# A nanobody interface on a 4-vinyl reductase domain protein

The target was a 4-vinyl reductase (4VR) domain-containing protein from a Poribacteria bacterium, and the sequence used may represent one domain of it.

Target sequence: MVVKPEQIGKPKRATLGYDVPVTLIRLTLLSLEEILEENAPLTLQMLGRSIGRSLGATTIDDIPRILAEMKIGLGKITRNSEDMLTIRLMECVGCSGMQDYNESISQFERGLLAGALEAASGSTVSIKETKCCTQGHGFCEFEAVLMK

The site combined a helical surface, where hydrophobic side chains lay among charged ones, with a neighbouring stretch of strands. The binder was a nanobody of 125 residues.

Starting sequence: QVQLQESGGGLVQAGGSLRLSCAASGGILFPYIWGWFRQAPGKEREFVAASNLFLGSTYYADSVRGRFTISRDNAKNTVYLEMNSLKPEDTAVYYCAAQGVRKRGGRYYIEDFFWGQGTQVTVSS

Structure prediction before any mutation:
């Protein structure tokens, strides 16, 4: 699933601008977790994958730039092998500053990175989180397997 | 616990065909991503083919595109790899891998990849 630009439209926000605070995004994700109950982790990964694909990266190297432009986070991608990447994300919109690990937010972030990689590489992507900023690291870290 | 069991490997002459199967058990509902990787002696594991259920798409490494076909039988919770026009360079241990939906602690997740034990395919000249 990919959201097209025409579905978003061109908002006219001369006074408020196009940016919104992180609080609004976090309220949205946490409210969805409450509403979705037992389906929250699955649905939030699927939501993330849709958003990530919709960001429209055309190469893997574009992804850190796009994440920064959208204020999703500061990304660094390292290729470990032909089919495996490590992604480190600082200042994550989903989890930065949270005290406790939240599985549904983790699933959303995994989905977002996987979707961005899928769009950029024409592959399907399996992803897991190997480190979270709520565990004493200054970043979240993910491992991705690309199936081109 | 989730288990992936490969079968259908064996010895075949170049130009021949084989069909690999992989059955999933142990509480996985539907694999979101289901695929095949292979590893030849002295080489790194490499991607072969995958099916993404929710996107409805299939993926193939360039080295096998047009010769191999991945398919599913959801009723049997099984994925297949039909391998045609086999070459000696296709000789490897073939591994099934799946990332699927599971219920854990009362909630549904897309879990990490599960890996099978592998099945040997040998293509003789």
């Amino acid at each position: 699933m990919v959201v097209k630009p025409e579905q978003i439209g061109k908002p006219k926000r001369a006074t408020l601008g196009y940016d919104v605070p992180v609080t609004l995004i976090r309220l949205t994700l946490l409210s969805l977790e409450e509403i979705l109950e037992e389906n929250a982790p699955l649905t939030l990964q699927m939501l993330g994958r849709s958003i990530g694909r919709s960001l429209g990266a055309t190469t893997i190297d574009d992804i850190p730039r796009i994440l920064a432009e959208m204020k999703i986070g500061l990304g660094k991608i390292t290729r470990n092998s032909e089919d495996m990447l490590t992604i480190r994300l600082m200042e994550c919109v989903g989890c930065s500053g949270m005290q406790d690990y939240n599985e549904s937010i983790s699933q959303f972030e995994r989905g977002l990175l996987a979707g961005a990689l899928e769009a950029a590489s024409g592959s399907t992507v399996s992803i897991k989180e190997t480190k979270c900023c709520t565990q004493g690291h200054g970043f979240c870290e993910f491992e991705a397997v690309l199936m081109k | 616990q989730v288990q992936l069991q490969e079968s259908g490997g064996g010895l075949v002459q170049a130009g021949g065909s084989l069909r690999l199967s992989c059955a999933a058990s142990g509480g996985i509902l539907f694999p979101y991503i289901w695929g095949w990787f292979r590893q030849a002696p002295g080489k790194e594991r490499e991607f072969v083919a995958a099916s993404n259920l929710f996107l409805g798409s299939t993926y193939y490494a360039d080295s096998v595109r047009g010769r191999f076909t991945i398919s599913r039988d959801n009723a049997k919770n099984t994925v297949y790899l039909e391998m045609n026009s086999l070459k000696p360079e296709d000789t490897a241990v073939y591994y099934c891998a799946a990332q699927g939906v599971r219920k854990r602690g009362g909630r549904y997740y897309i879990e990490d990849f599960f890996w099978g034990q592998g099945t040997q395919v040998t293509v003789s000249s």

Residues are numbered sequentially along each chain, without an antibody numbering scheme. The target's helices supplied P41, L42, Q45, M46, R49, E103, Q107 and R110, and its strands supplied T124, S126, V145 and M147. All structures and binding outcomes described here were computed, not measured. Each step edited the working design, meaning the best design up to that point, and was compared with it.

## CDR3 beside target R110

D112G scored above the starting design and was carried forward. In CDR3, D112 had formed a salt bridge with target R110 and rested against K128, whereas glycine only grazed that region. However, binder Q99 gained a hydrogen bond to the backbone of target I127, and the backbone of binder I110 gained one to target R110. Removing the side chain may have let the loop settle in a way that outweighed the lost charge pair.

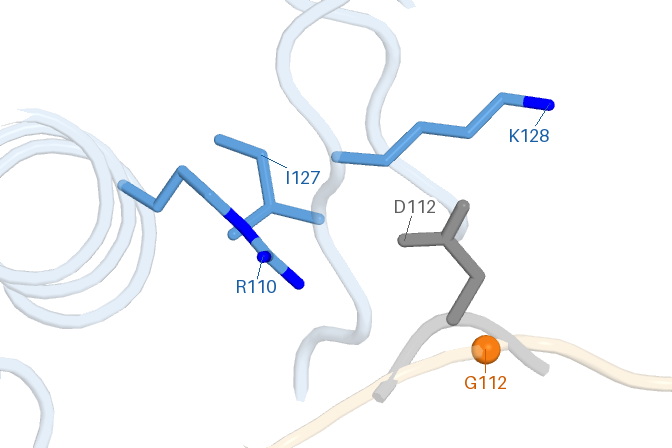
D112G is shown near target R110, I127 and K128, with the old side chain in gray, the new residue in orange and target residues in blue. These views use one predicted model apiece and draw its polar contacts as dashes; the text counts only contacts that most of the models share.

I110P, also in CDR3, scored below the working design. Proline kept the isoleucine's contacts with target L42 and Q45 and added P41 and Q107, but both hydrogen bonds gained in the previous step disappeared. Binder Y32 also left target R49, and binder Y108 no longer packed against target L42. In this sequence context, the rigid ring appeared to gain local packing at its neighbours' expense.

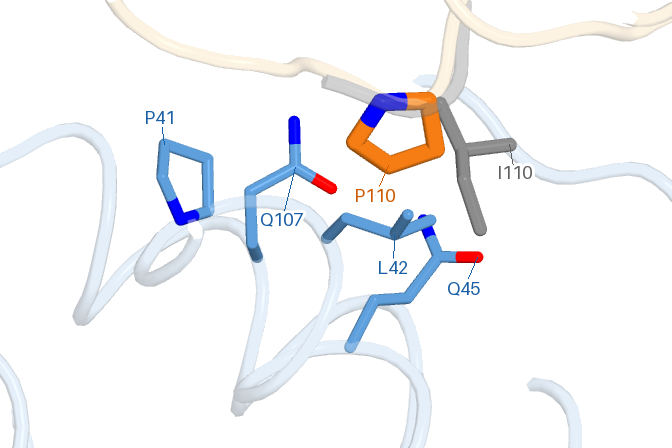
I110P is shown with target P41, L42, Q45 and Q107.

## CDR1 and CDR2 between helices and strands

The combination Y32E/N52T/L55G scored far below the working design, and no reliable binding pose was predicted. Beforehand, Y32 in CDR1 had lain against target R49, while in CDR2, N52 had hydrogen-bonded to target T124 and L55 had brushed target R53 and E118. An aromatic ring, an amide and a hydrophobic side chain were removed together, so their separate effects remained unknown.

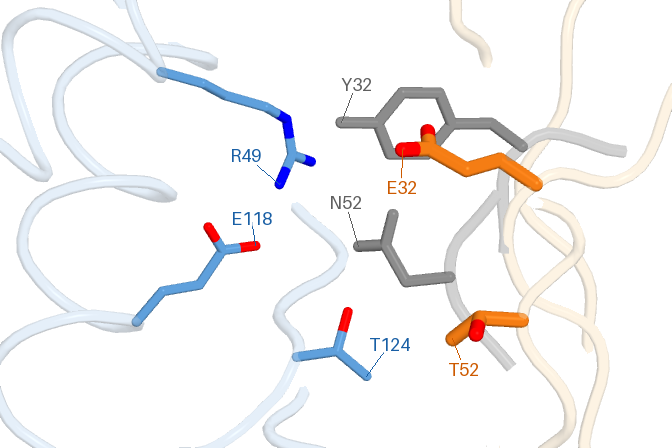
N52T and Y32E are shown with target R49, E118 and T124.

With I33P, the design scored far lower. This CDR1 isoleucine had packed against target M147, but the variant could not be placed with confidence. Proline restricts the backbone and lacks an amide hydrogen, so it may have distorted the loop as well as altering a hydrophobic contact.

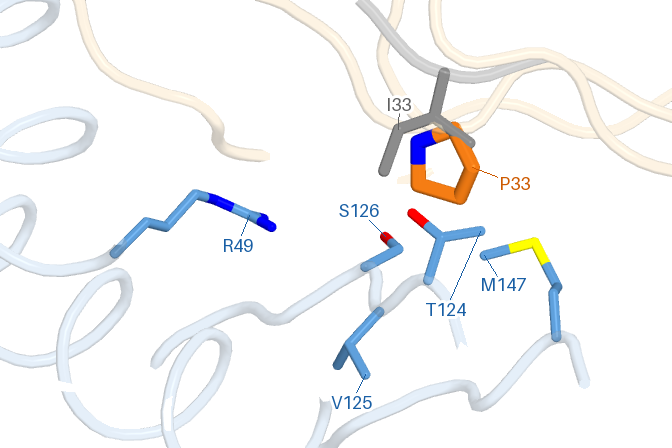
I33P is overlaid on the earlier design's pose, near target T124, S126 and M147.

## CDR3 along the helical surface

R104G/G106Y/Y109F scored far below the working design and yielded no dependable pose. Binder R104 had formed a salt bridge with target E103, and binder Y109 had hydrogen-bonded to the same glutamate while contacting target P41 and Q107. The edits removed both polar groups and put a bulky ring at binder position 106, where glycine had skimmed target E38. Either lost polar pairing or a strained loop could have been responsible.

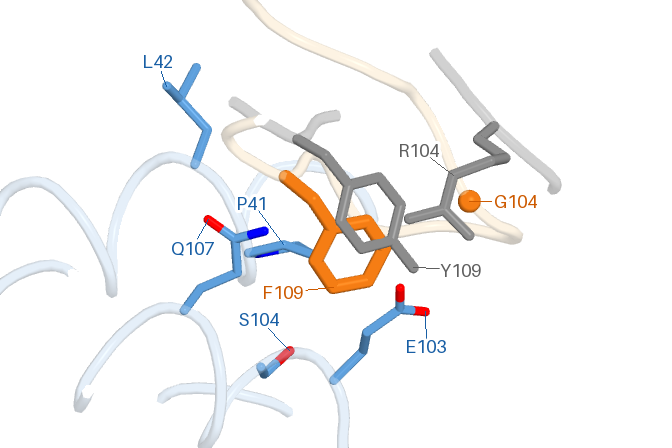
Y109F and R104G are overlaid on the earlier design's pose, near target P41, E103 and Q107.

The single edit V101N scored far lower as well. Valine had sat against target L42, and the variant's position on the target was uncertain. Asparagine is similar in size but polar, which suggested that this spot needed a hydrophobic partner for the leucine.

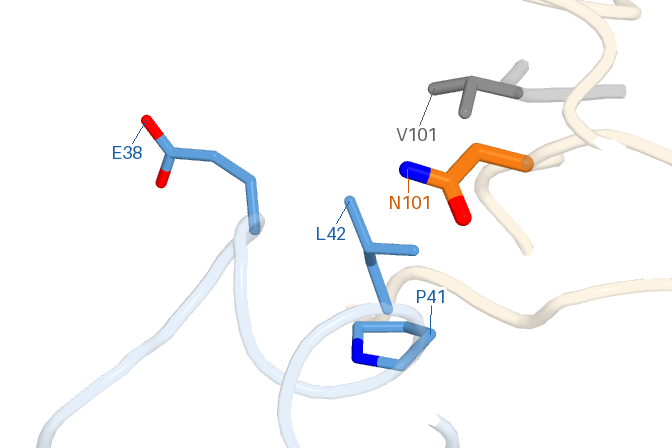
V101N is shown with target E38, P41 and L42.

## The strand surface and the helices beside it

F113Y scored below the working design. At this CDR3 position, tyrosine touched the same target residues as phenylalanine: S126, V145 and M147. The differences lay elsewhere, as binder I33 moved from target M147 to T124, and binder Y32 and Y59 lost target R49 and S123, respectively. Accommodating the hydroxyl may have displaced the other loops, although binder F54 did gain contact with target R49.

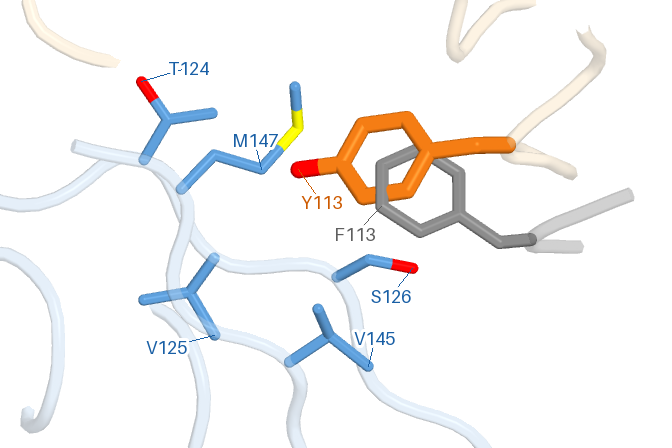
F113Y is shown with target S126, V145 and M147.

N52H, in CDR2, scored far below the working design. The asparagine had hydrogen-bonded to target T124, and no convincing complex was predicted with histidine. Histidine can also form hydrogen bonds, but its larger ring probably could not reproduce the geometry of the compact amide.

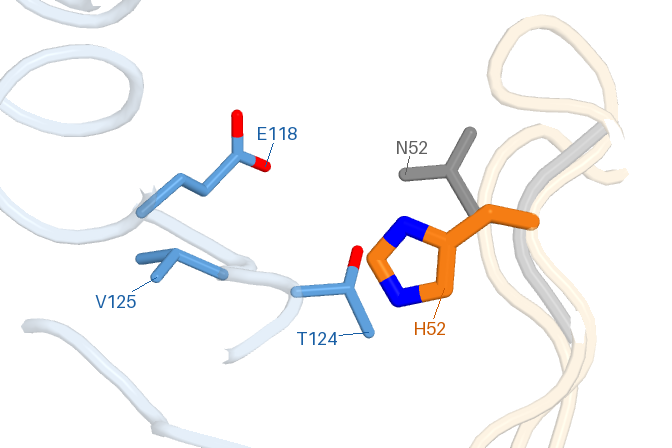
N52H is overlaid on the earlier design's pose, near target E118, T124 and V125.

Together, Y32F/L55F/Y108F scored below the working design. Binder residue 32 shifted from target R49 to L42 and M46, and binder F55 settled against target R53, E118 and A119. Binder F108 retained the backbone hydrogen bonds to target E38 and L42. On the strands, however, binder I33 and A50 lost target M147, and framework F37 lost target V145. The added packing on the helices apparently did not compensate, though no single edit could be blamed.

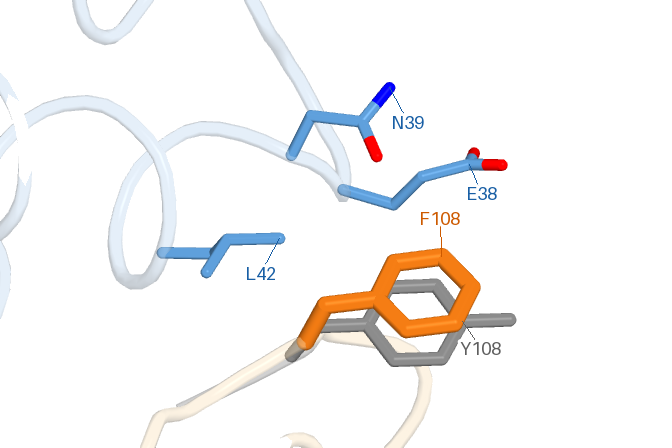
Y108F is shown with target E38, N39 and L42.

F113L scored above the working design and was kept alongside D112G. Leucine still lay against target S126 and V145 but no longer reached M147, so the contacts alone did not explain the gain. Taken with the tyrosine result, it suggested that a smaller hydrophobic side chain fitted these strands more comfortably than a ring.

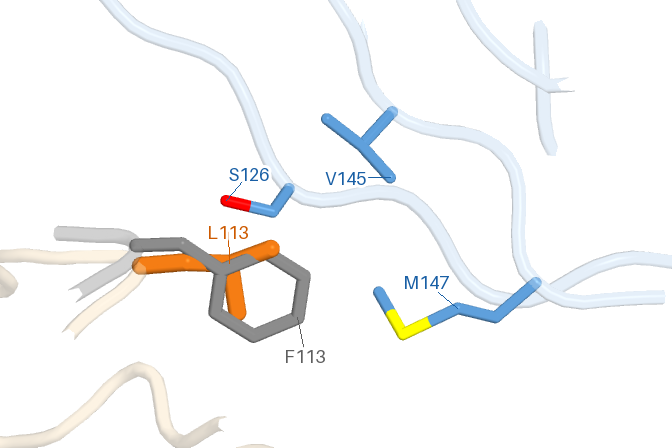
F113L is shown with target S126, V145 and M147.

## The loops around target L42 and M46

Y108L scored about level with the working design and was not adopted. Leucine gave up the tyrosine's packing against target E38, but still touched L42 and preserved the backbone-to-backbone hydrogen bonds with both. This CDR3 position therefore seemed to act mainly through its main chain.

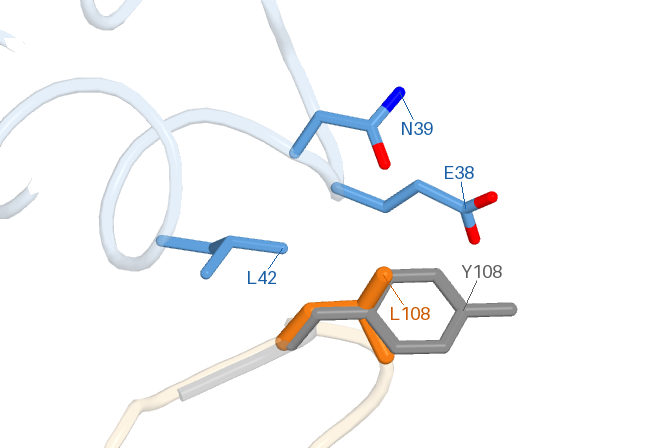
Y108L is shown with target E38, N39 and L42.

F54L/Y108L/G112D scored below the working design. In CDR2, F54 had packed against target M46, which leucine scarcely reached, while binder L108 behaved as before. The restored D112 regained its salt bridge with target R110, and binder K103 paired with target E38, but binder Q99 lost a hydrogen bond to target R49. Since Y108L alone had been neutral, the cost probably came from the other edits, consistent with the earlier preference for glycine at 112.

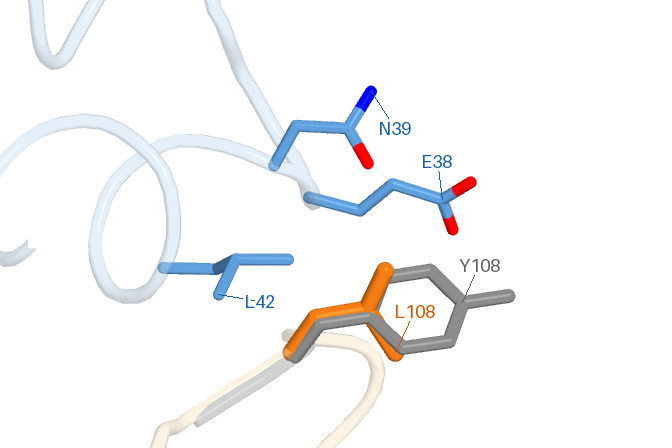
The Y108L edit of this step is shown beside target E38, N39 and L42.

The CDR3 variant R107S/Y109L/I110A scored far lower and had no trustworthy pose. Binder R107 had formed a salt bridge with target E33, hydrogen-bonded to S104 and lain along E38 and P41. Binder Y109 had covered target P41 and E103, and binder I110 had covered target L42, Q45 and M46. Shrinking all three side chains presumably removed much of the loop's fit to the helices, but their shares could not be separated.

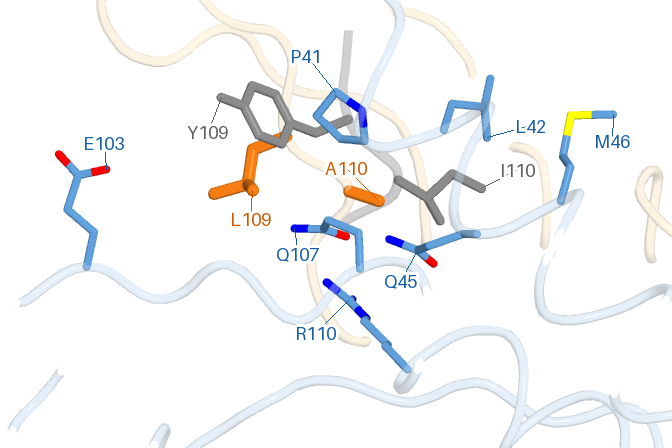
I110A and Y109L are shown with target P41, L42, Q45, M46 and E103.

## The cluster around target M147

I33L/Y59N/L113F scored below the working design. In CDR2, Y59 had spanned target S123, T124 and K148, whereas asparagine made no lasting contact. Binder L33 kept target M147 and added T124, and binder F113 reached both, yet framework F37 and F47 lost target V145 and M147, respectively. Binder E44 also approached the like-charged target E82. The result agreed with the earlier preference for leucine at 113, although losing the tyrosine may also have contributed.

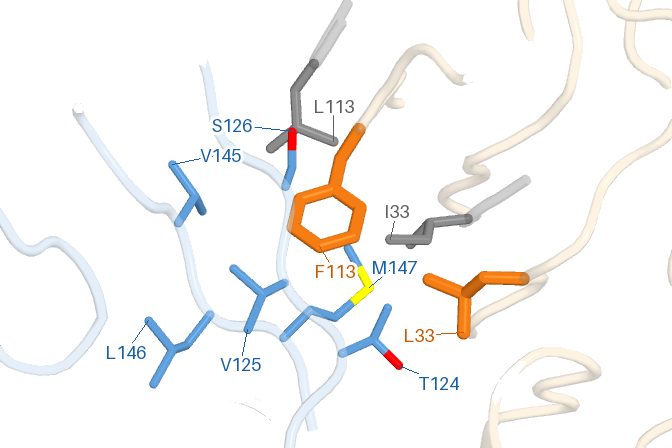
L113F and I33L are shown with target T124, S126, V145 and M147.

## The polar patch at target Q45, R49 and R110

F54Y/Q99E/I110P scored above the working design, and all three edits were carried forward. Binder Y54 kept target M46, added packing against Q45 and R49, and hydrogen-bonded to Q45. In CDR3, Q99 had hydrogen-bonded to target R49 and S126; glutamate kept the S126 bond and formed salt bridges with both R49 and R110. Binder P110 retained target L42 and Q45, exchanged M46 for Q107 and R110, and made a backbone hydrogen bond to that arginine.

An acid between two arginines and a hydroxyl beside a glutamine were both plausible sources of the gain, but neither was tested alone. Proline by itself had scored lower in an earlier background, so it may only have been tolerated here.

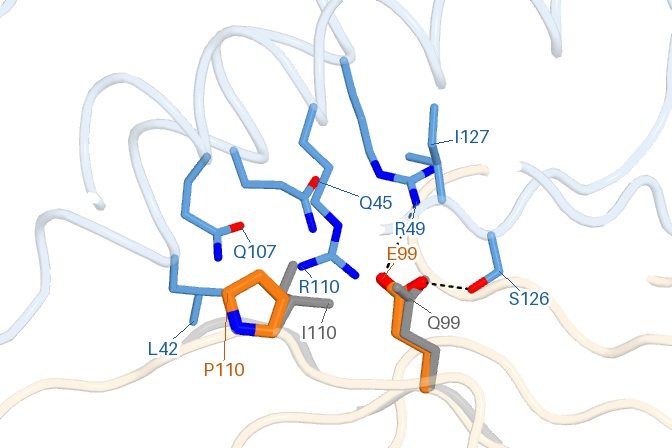
I110P and Q99E are shown with target Q45, R49, Q107, R110 and S126.

P110V scored about the same as the working design, and proline was retained. Valine packed only against target Q45, but its backbone hydrogen-bonded to both Q107 and R110. Binder E99 lost its salt bridge with target R110, while binder R107 gained a hydrogen bond to target S104 and binder Y108 regained packing against target L42. These exchanges appeared to balance.

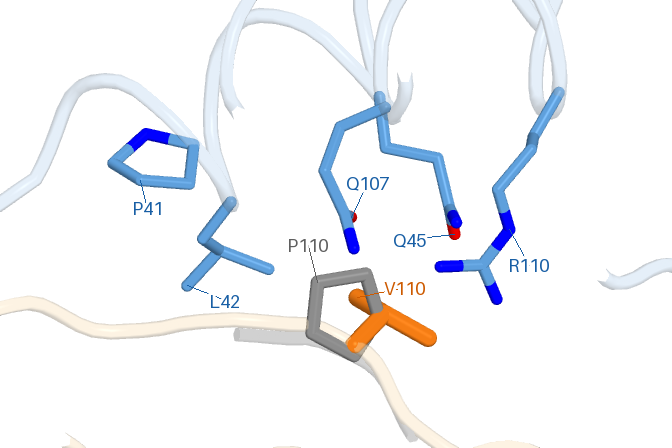
P110V is shown with target L42, Q45, Q107 and R110.

Y54L/Y108L/P110I scored below the working design. Leucine at binder position 54 lost the tyrosine's contacts with target Q45 and R49 and only grazed M46. Binder L108 kept its backbone bonds, binder I110 lay against target L42 and Q45, and binder E99 again lost its bridge to target R110. Because similar changes at 108 and 110 had been tolerated, the missing ring at 54 was the likeliest cause, though it was not isolated.

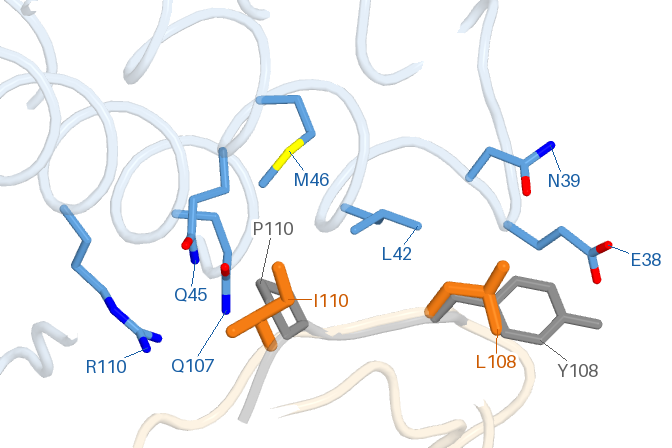
P110I and Y108L are shown with target E38, L42, Q45, Q107 and R110.

## The interface as a whole

The best design overall carried F54Y/Q99E/I110P/D112G/F113L. It scored far above the starting nanobody, and its interface was predicted with confidence.

Final sequence: QVQLQESGGGLVQAGGSLRLSCAASGGILFPYIWGWFRQAPGKEREFVAASNLYLGSTYYADSVRGRFTISRDNAKNTVYLEMNSLKPEDTAVYYCAAEGVRKRGGRYYPEGLFWGQGTQVTVSS

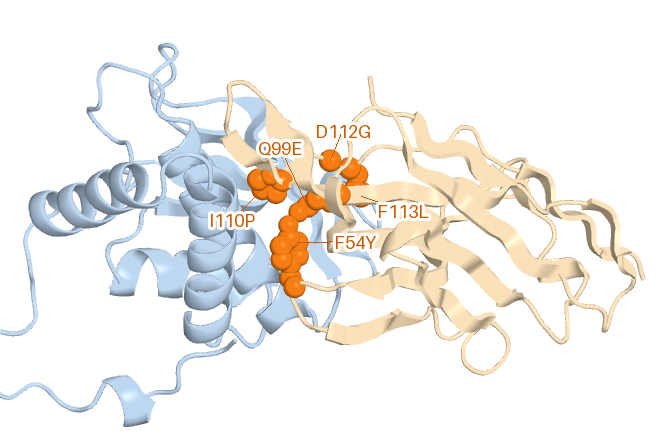
The whole final complex is shown with the target in pale blue, the binder in pale orange and the side chains that differ from the start as orange spheres.

On the strands, the predictions favored a hydrophobic cluster around target M147, built from binder I33, F37, F47, A50 and L113, with leucine preferred to an aromatic ring at 113. Beside it, they favored the compact amide of binder N52 against target T124, and glycine over aspartate at binder position 112.

On the helices, they favored hydrophobic V101 against target L42, while binder position 108 bonded through its backbone and accepted tyrosine or leucine. Binder position 110 accepted proline or valine once Y54 and E99 were present. Evidence from combined edits further supported tyrosine at 54, an acid at 99 facing the target's arginines, and keeping binder Y59, R104, R107 and Y109.

The clearest edits to avoid were proline at 33, histidine at 52, asparagine at 101 and trimming several of CDR3's helix-facing side chains at once. Added contacts or salt bridges did not by themselves improve predicted binding, particularly when packing around target M147 was lost in exchange.